# Minibinder design against a DUF1311 domain-containing protein

The target is a DUF1311 domain-containing protein from Cytophagales, possibly a single domain of it.

Target sequence: MPTLRAYLLLAGLLLTASLSFAQTQGQLNATAYARYQKADQVLNRTYQAILKQYRTDTLFIQNLNKAQRLWLQLRTADLRARYPEYESGHYGSFQPVCESDELTALTEARTRQLRIWLTGVPEGEMCTGSVKFVPEPKRK

Starting binder sequence: MMTEKDQVMQALQDAKLDAWDEGNSPESRRKAAEAAQAAMDDKQGKLDDDTLDQLQALLDEFDQ

Structure prediction before any mutation:
């Protein structure tokens, strides 16, 4: 009787371990893609905030739109330069995580580039272009 | 050079930019969503189910 109970407990542990392997890879893929989705949403909100704040500068908005469309093409090209479409079976099962992480990094870098239009530059900056000035802190 | 997934992703992102360029009105969003859906339908038979689910999730964001 004790040996049968021990076998049932051991069999139960082995079954849960096997299921954990399948769930772990799927969870890793979904988690990495969700990080990319969040980075994409932050970029989209950043871009839309710039469009709103600068809506009266139509020349800047036109140039920004062109730059953003070209950047979207560059992001895809950079992804494929890093992860080319080699023959079927070249990449392993972790490849979706790798590509999601690369998309995240490329997207976050673009968001950082765009944020200058929201943060602005200090007054006295000579290389301002279309970027707004940030007021100096008050002094007494 | 681009995969079928890459082509649909590009079309979805371009559609977002199209809607924003037109003032992000309900009409501009509907037009962009239709274009994005058409791009996904055009490649549907060439994409696996996981990829289609991911792309559909991005497309559903248009209908807010």
């Amino acid at each position: 009787m004790p040996t049968l109970r021990a076998y049932l407990l051991l069999a139960g542990l082995l079954l849960t371990a096997s299921l954990s392997f399948a769930q772990t890879q799927g969870q890793l893929n979904a988690t990495a893609y969700a990080r990319y989705q969040k980075a994409d949403q932050v970029l989209n909100r950043t871009y839309q905030a710039i469009l709103k704040q600068y809506r009266t500068d139509t020349l800047f908005i036109q140039n920004l739109n062109k730059a953003q469309r070209l950047w979207l093409q560059l992001r895809t090209a950079d992804l494929r330069a890093r992860y080319p479409e080699y023959e079927s079976g070249h990449y392993g099962s972790f490849q979706p995580v790798c590509e999601s992480d690369e998309l995240t990094a490329l997207t976050e870098a673009r968001t950082r580039q765009l944020r200058i239009w929201l943060t602005g530059v200090p007054e006295g900056e000579m290389c301002t272009g279309s970027v707004k000035f940030v007021p100096e802190p008050k002094r007494k | 050079m681009m995969t079928e997934k890459d082509q649909v992703m590009q079309a979805l992102q371009d559609a977002k930019l199209d809607a924003w360029d037109e003032g992000n009105s309900p009409e501009s969003r509907r037009k962009a969503a239709e274009a994005a859906q058409a791009a996904m339908d055009d490649k549907q038979g060439k994409l696996d189910d996981d990829t289609l689910d991911q792309l559909q999730a991005l497309l559903d964001e248009f209908d807010q």

All structures and binding effects here are computational predictions, not measurements.

## 1. D6E and K16Y

Both mutations lie in the binder's helix 1. D6 packs against target T76 and forms a salt bridge with R80, while K16 pairs with target D40.

The calculation strongly disfavors this candidate and finds no reliable pose. Lengthening the acid and removing the positive charge could each disturb an ion pair. The starting sequence remains the working design.

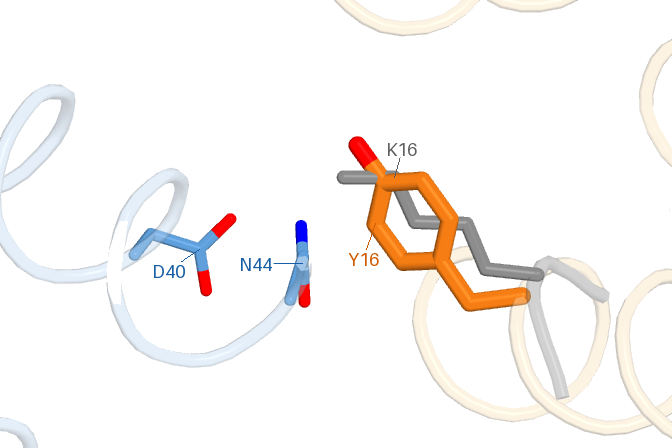
K16Y laid onto the earlier pose near target D40 and N44, with the old side chain gray, the new one orange and target residues blue. In every panel, a dashed line is a polar contact in that particular model; only those that persist from model to model count as bonds in the text.

## 2. L17A and E61M

Binder L17, in helix 1, nestles among target Y47, Q68, R69 and L72. E61, in helix 3, hydrogen-bonds to target Q41.

The modelled interaction gets much weaker, leaving no dependable pose. Alanine probably underfills the leucine's site, although methionine also gives up a polar contact. Neither is kept.

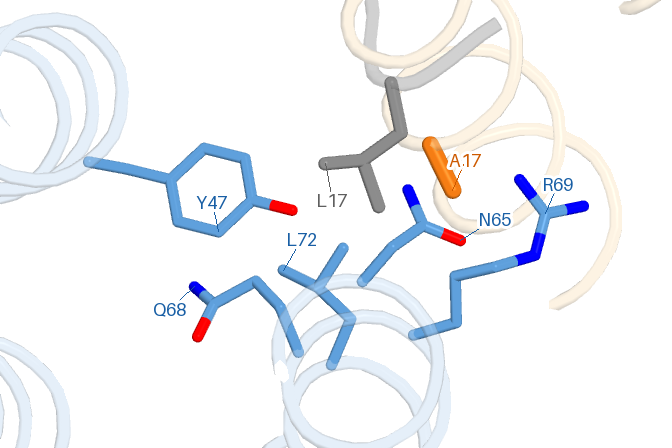
L17A beside target Y47, Q68, R69 and L72.

## 3. D6E and E61P

This pair alters the binder's acids facing target R80 and Q41.

By the model, the candidate is less likely to bind, and it is dropped. Its placement is uncertain. Proline may distort helix 3, but its effect cannot be separated from that of D6E.

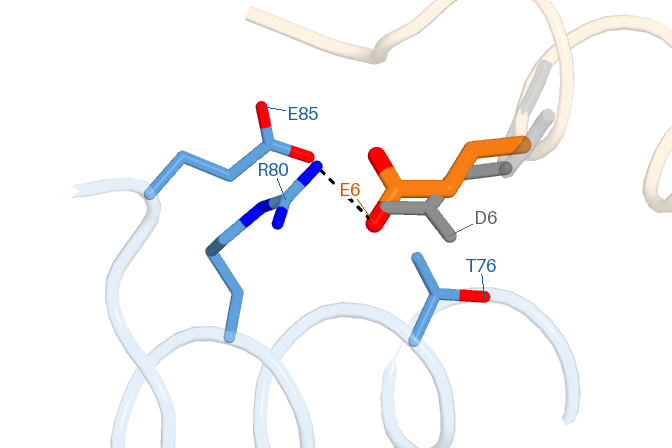
D6E near target T76, R80 and E85.

## 4. D6S and E61L

The same binder positions now lose their charges: serine replaces the partner of target R80, and leucine the partner of Q41.

Expected affinity falls sharply, so both are discarded. No trustworthy pose emerges, perhaps because serine cannot form the salt bridge and leucine's side chain cannot hydrogen-bond.

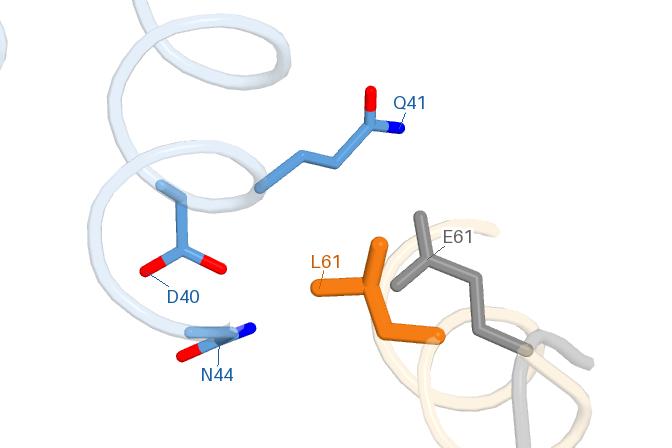
E61L laid onto the earlier pose near target D40, Q41 and N44.

## 5. D14N

Binder D14, in helix 1, forms a salt bridge with target R69. Asparagine has nearly the same shape but no charge.

The modelled interface improves greatly, and this becomes the working design. N14 only grazes target R69 and L72, so new contacts do not explain the gain. Binder D18 and D21 already pair with R69, and another acid may have cost more in repulsion and desolvation than it returned.

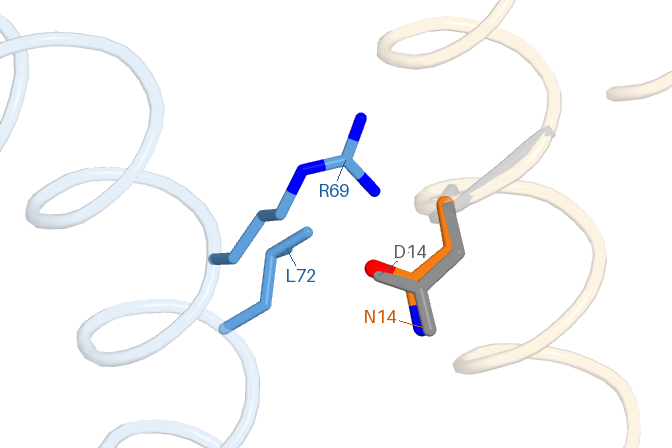
D14N beside target R69 and L72.

## 6. D6W and Q10W

Tryptophans go onto neighboring turns of helix 1. Binder D6 contacts target T76 and R80, while Q10 packs against target L72 and hydrogen-bonds to its backbone and to T76.

This candidate is far less likely to bind, by the model, and is set aside. It has no convincing pose; the rings may be too bulky to lie against the target helix.

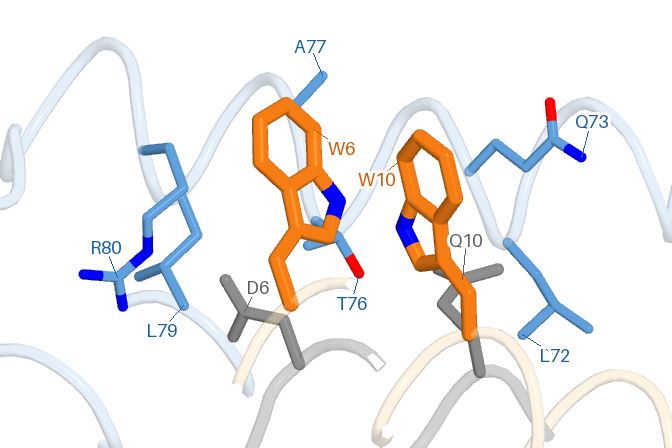
D6W and Q10W facing target L72, Q73, T76 and R80.

## 7. D21S and A57G

Binder D21, in helix 1, hydrogen-bonds to target N65, packs against it and pairs with R69. A57, in helix 3, just brushes target Q37.

The pair is heavily disfavored by the calculation and is not retained. S21 keeps only the hydrogen bond, G57 makes no lasting contact, and binder Q13 and K16 lose their bonds to target D40. Serine may offer too little in place of aspartate, and glycine may loosen its helix.

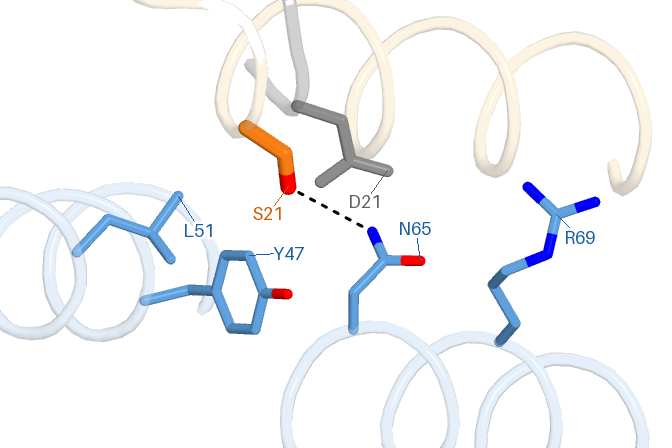
D21S near target Y47, L51, N65 and R69.

## 8. Q10N

This mutation shortens the binder amide that reaches target L72 and T76.

The modelled interaction is essentially unchanged, and the working design keeps Q10. N10 retains the hydrogen bond to T76 but loses hold of L72, suggesting that glutamine's bond to that backbone adds little.

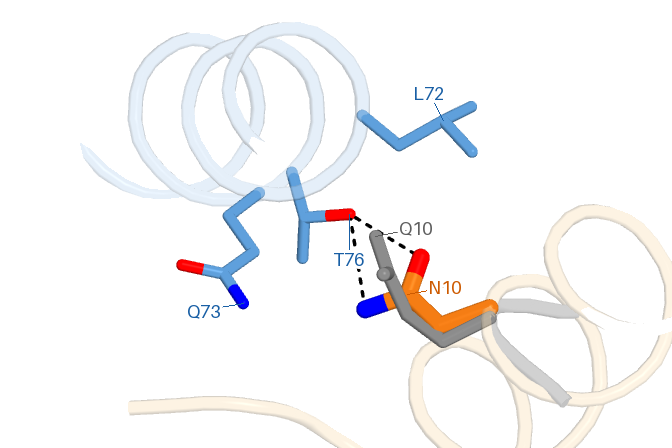
Q10N beside target L72, Q73 and T76.

## 9. D21T

Threonine replaces the binder aspartate that engages target N65 and R69.

The mutation is expected to reduce affinity substantially and is left out. Like serine, T21 keeps the N65 hydrogen bond but loses the packing and salt bridge, apparently without compensation. Farther away, binder Q10 trades its hydrogen bonds for one to the backbone of target Q73, hinting that the helix shifts.

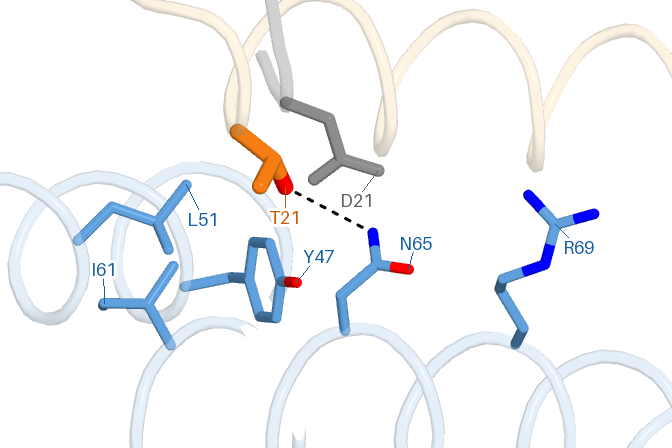
D21T near target Y47, L51, I61, N65 and R69.

## 10. K5F

Binder K5, near the start of helix 1, has no persistent target contact in the working design.

With phenylalanine there, the modelled interface deteriorates badly and no reliable pose remains. The contacts offer no explanation. K5 stays.

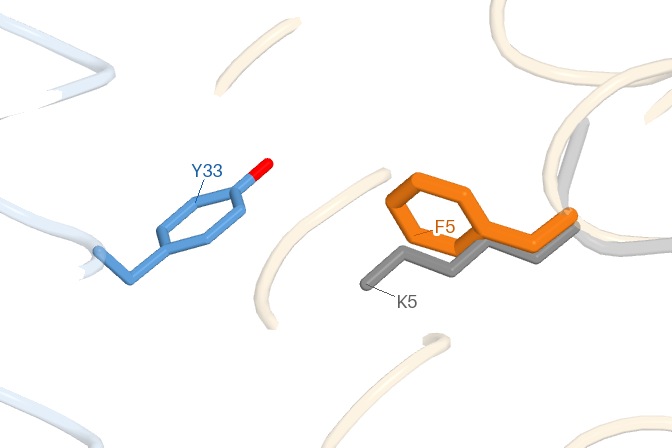
K5F laid onto the earlier pose, with target Y33 shown.

## 11. D6E

Here the binder acid contacting target T76 and R80 is lengthened on its own.

The calculation disfavors it by a wide margin, and D6 is retained. The pose becomes uncertain even though the charge is preserved, which suggests that the site needs aspartate's shorter reach.

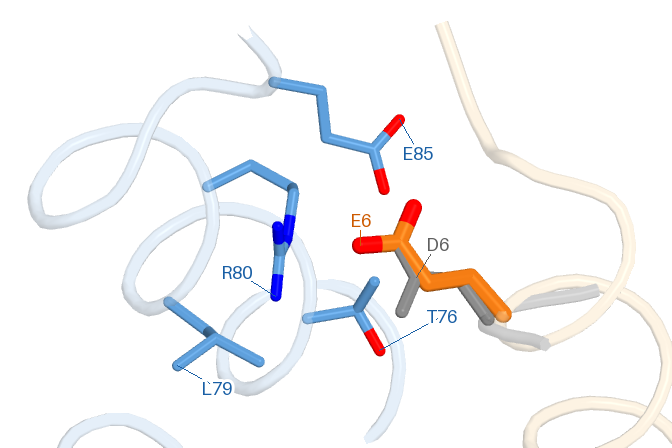
D6E near target T76, L79, R80 and E85.

## 12. L17V and A57L

Valine replaces the binder leucine among target Y47, Q68, R69 and L72, while leucine replaces the alanine near target Q37.

Expected affinity drops steeply, and neither mutation survives. The model cannot place the binder with confidence. Valine, like alanine, may be too short for position 17, though L57 could also crowd the interface.

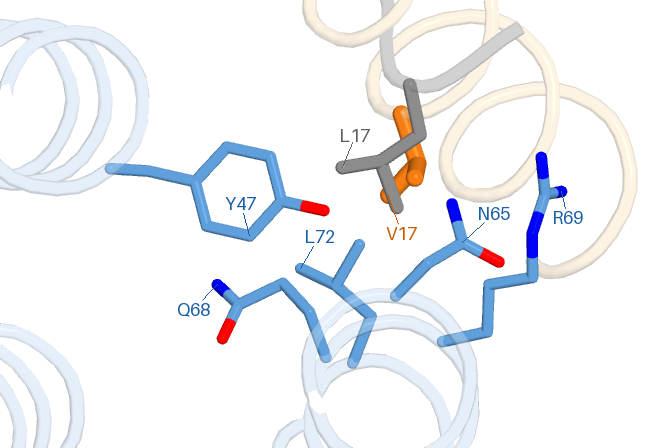
L17V beside target Y47, Q68, R69 and L72.

## 13. Q13Y and N14V

In helix 1, binder Q13 hydrogen-bonds to target D40 and packs against L72. N14 lightly touches target R69 and L72.

The modelled interaction weakens considerably, so the working design stands. Y13 exchanges the D40 bond for one to target Y36 and packs against L72 and R75, while V14 remains peripheral. Binder L58 and E61 lose contacts, so the ring may be displacing helix 3.

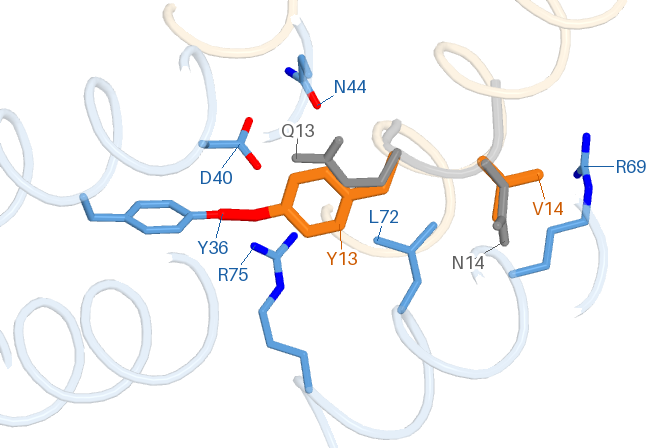
Q13Y and N14V near target Y36, D40, R69, L72 and R75.

## 14. W20L and D21L

Binder W20, late in helix 1, rests on target N44, Y47 and Q48. Its neighbor D21 engages target N65 and R69.

The calculation favors this pair, and both mutations join the working design. L20 covers the same residues as tryptophan, while L21 packs against target L51 and N65. The salt bridge at position 21 is therefore dispensable here. Nonpolar packing may supply what serine and threonine could not, although W20L may share the credit.

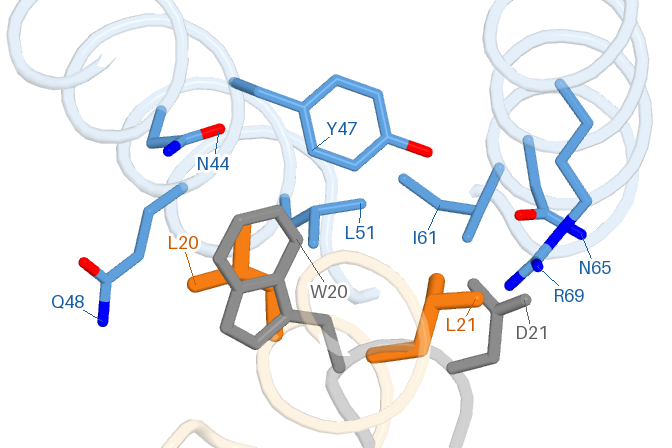
W20L and D21L against target N44, Y47, Q48, L51 and N65.

## 15. K5F and Q10L

In the current working design, binder K5 forms salt bridges with target E85 and E99 but lies near the like-charged R80. Q10 still contacts target L72 and T76.

Together the mutations are expected to enhance affinity, and both are carried forward. F5 packs against target L103 and L10 against L72 and Q73, while binder T3 and D6 gain packing with target R80. Added hydrophobic contact is a plausible reason. K5F alone was disfavored earlier, so its value may depend on L10 or the leucines at 20 and 21.

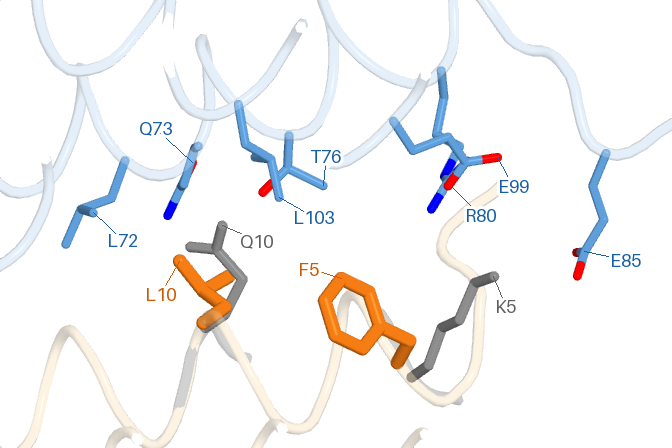
Q10L and K5F near target L72, Q73, R80, E85, E99 and L103.

## 16. N14Y and K16N

Binder N14 skims target R69 and L72, and K16 forms a salt bridge with target D40.

The model rates this candidate much less likely to bind, and it is dropped. Y14 packs against target R69 and L72 and hydrogen-bonds to Q73 and the R69 backbone; N16 bonds to target N44. These gains may be outweighed by losing the salt bridge and some packing by binder M2, T3 and F5.

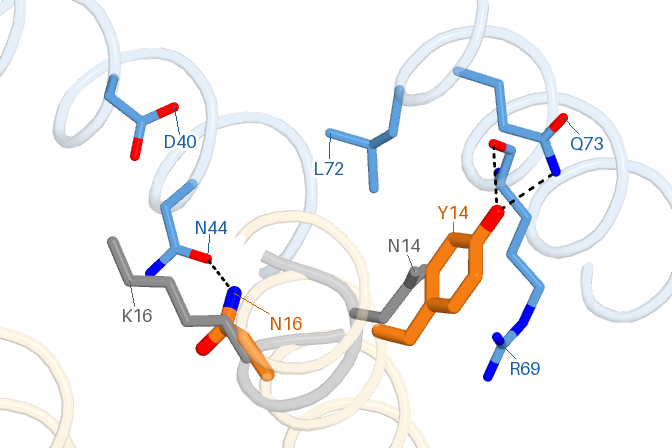
N14Y and K16N near target D40, N44, R69, L72 and Q73.

## 17. A33G and A35V

Both alanines sit in the binder's helix 2, and neither makes lasting contact with the target.

The modelled interaction gets stronger, and the working design takes both mutations. The new residues also stay off the interface, and helix 3 loses some packing on target D40 and Q41. Contacts do not explain the gain; a subtle change in the binder's fold is possible.

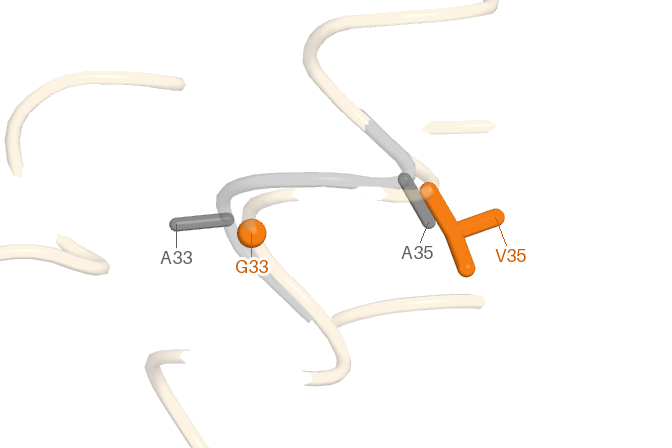
A33G and A35V, with no target residue close enough to show.

## 18. M1Q and Q13E

Binder M1, in the N-terminal loop, has no stable target contact. Q13 now hydrogen-bonds to target Y36 and D40 and packs against L72.

The modelled interface deteriorates markedly, and neither mutation is adopted. Q1 merely brushes target R80. E13 keeps the L72 packing but loses the hydrogen bonds and puts a negative charge beside D40, making repulsion the likely cause.

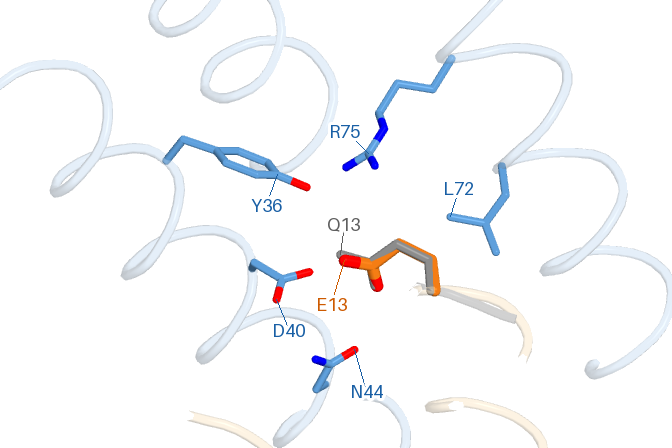
Q13E near target Y36, D40, L72 and R75.

## What the predictions favor

The best design is candidate 17, carrying K5F, Q10L, D14N, W20L, D21L, A33G and A35V. It has a confidently modelled interface and is predicted to bind much better than the start.

Final binder sequence: MMTEFDQVMLALQNAKLDALLEGNSPESRRKAGEVAQAAMDDKQGKLDDDTLDQLQALLDEFDQ

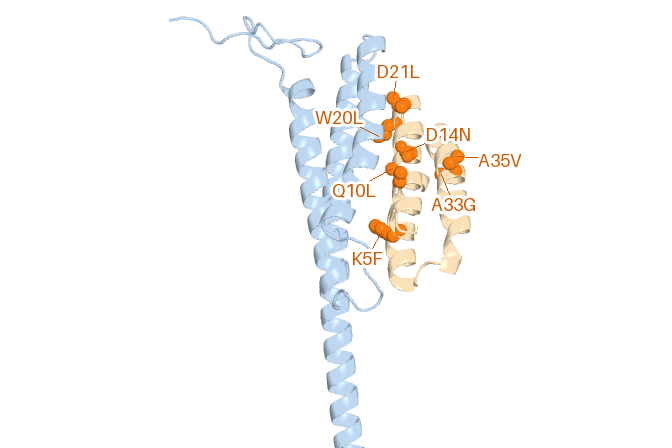
The final complex, with the target pale blue, the binder pale orange and side chains changed from the start as orange spheres.

Binder helix 1 carries most of the interface. The predictions favor L17 among target Y47, Q68, R69 and L72, flanked by more nonpolar side chains: F5 on target L103, L10 on L72, L20 on Q48, and L21 on L51 and N65. Those flanking residues arrived in pairs, so their individual contributions are uncertain.

The preferred polar contacts are specific: a short acid at binder position 6 for target R80, and a neutral amide at 13 with lysine at 16 for target D40. Target R69 is best served by binder D18 and a neutral N14. Helix 3 adds Q54 and L58 against target Y33, and E61 bonding to target Q41.

The calculations argue against lengthening D6, restoring the acid at 14 or placing a small hydroxyl residue at 21. Paired mutations also caution against shrinking L17, removing K16 or E61, putting an acid at 13, or adding bulky rings at 6, 10, 13 or 14.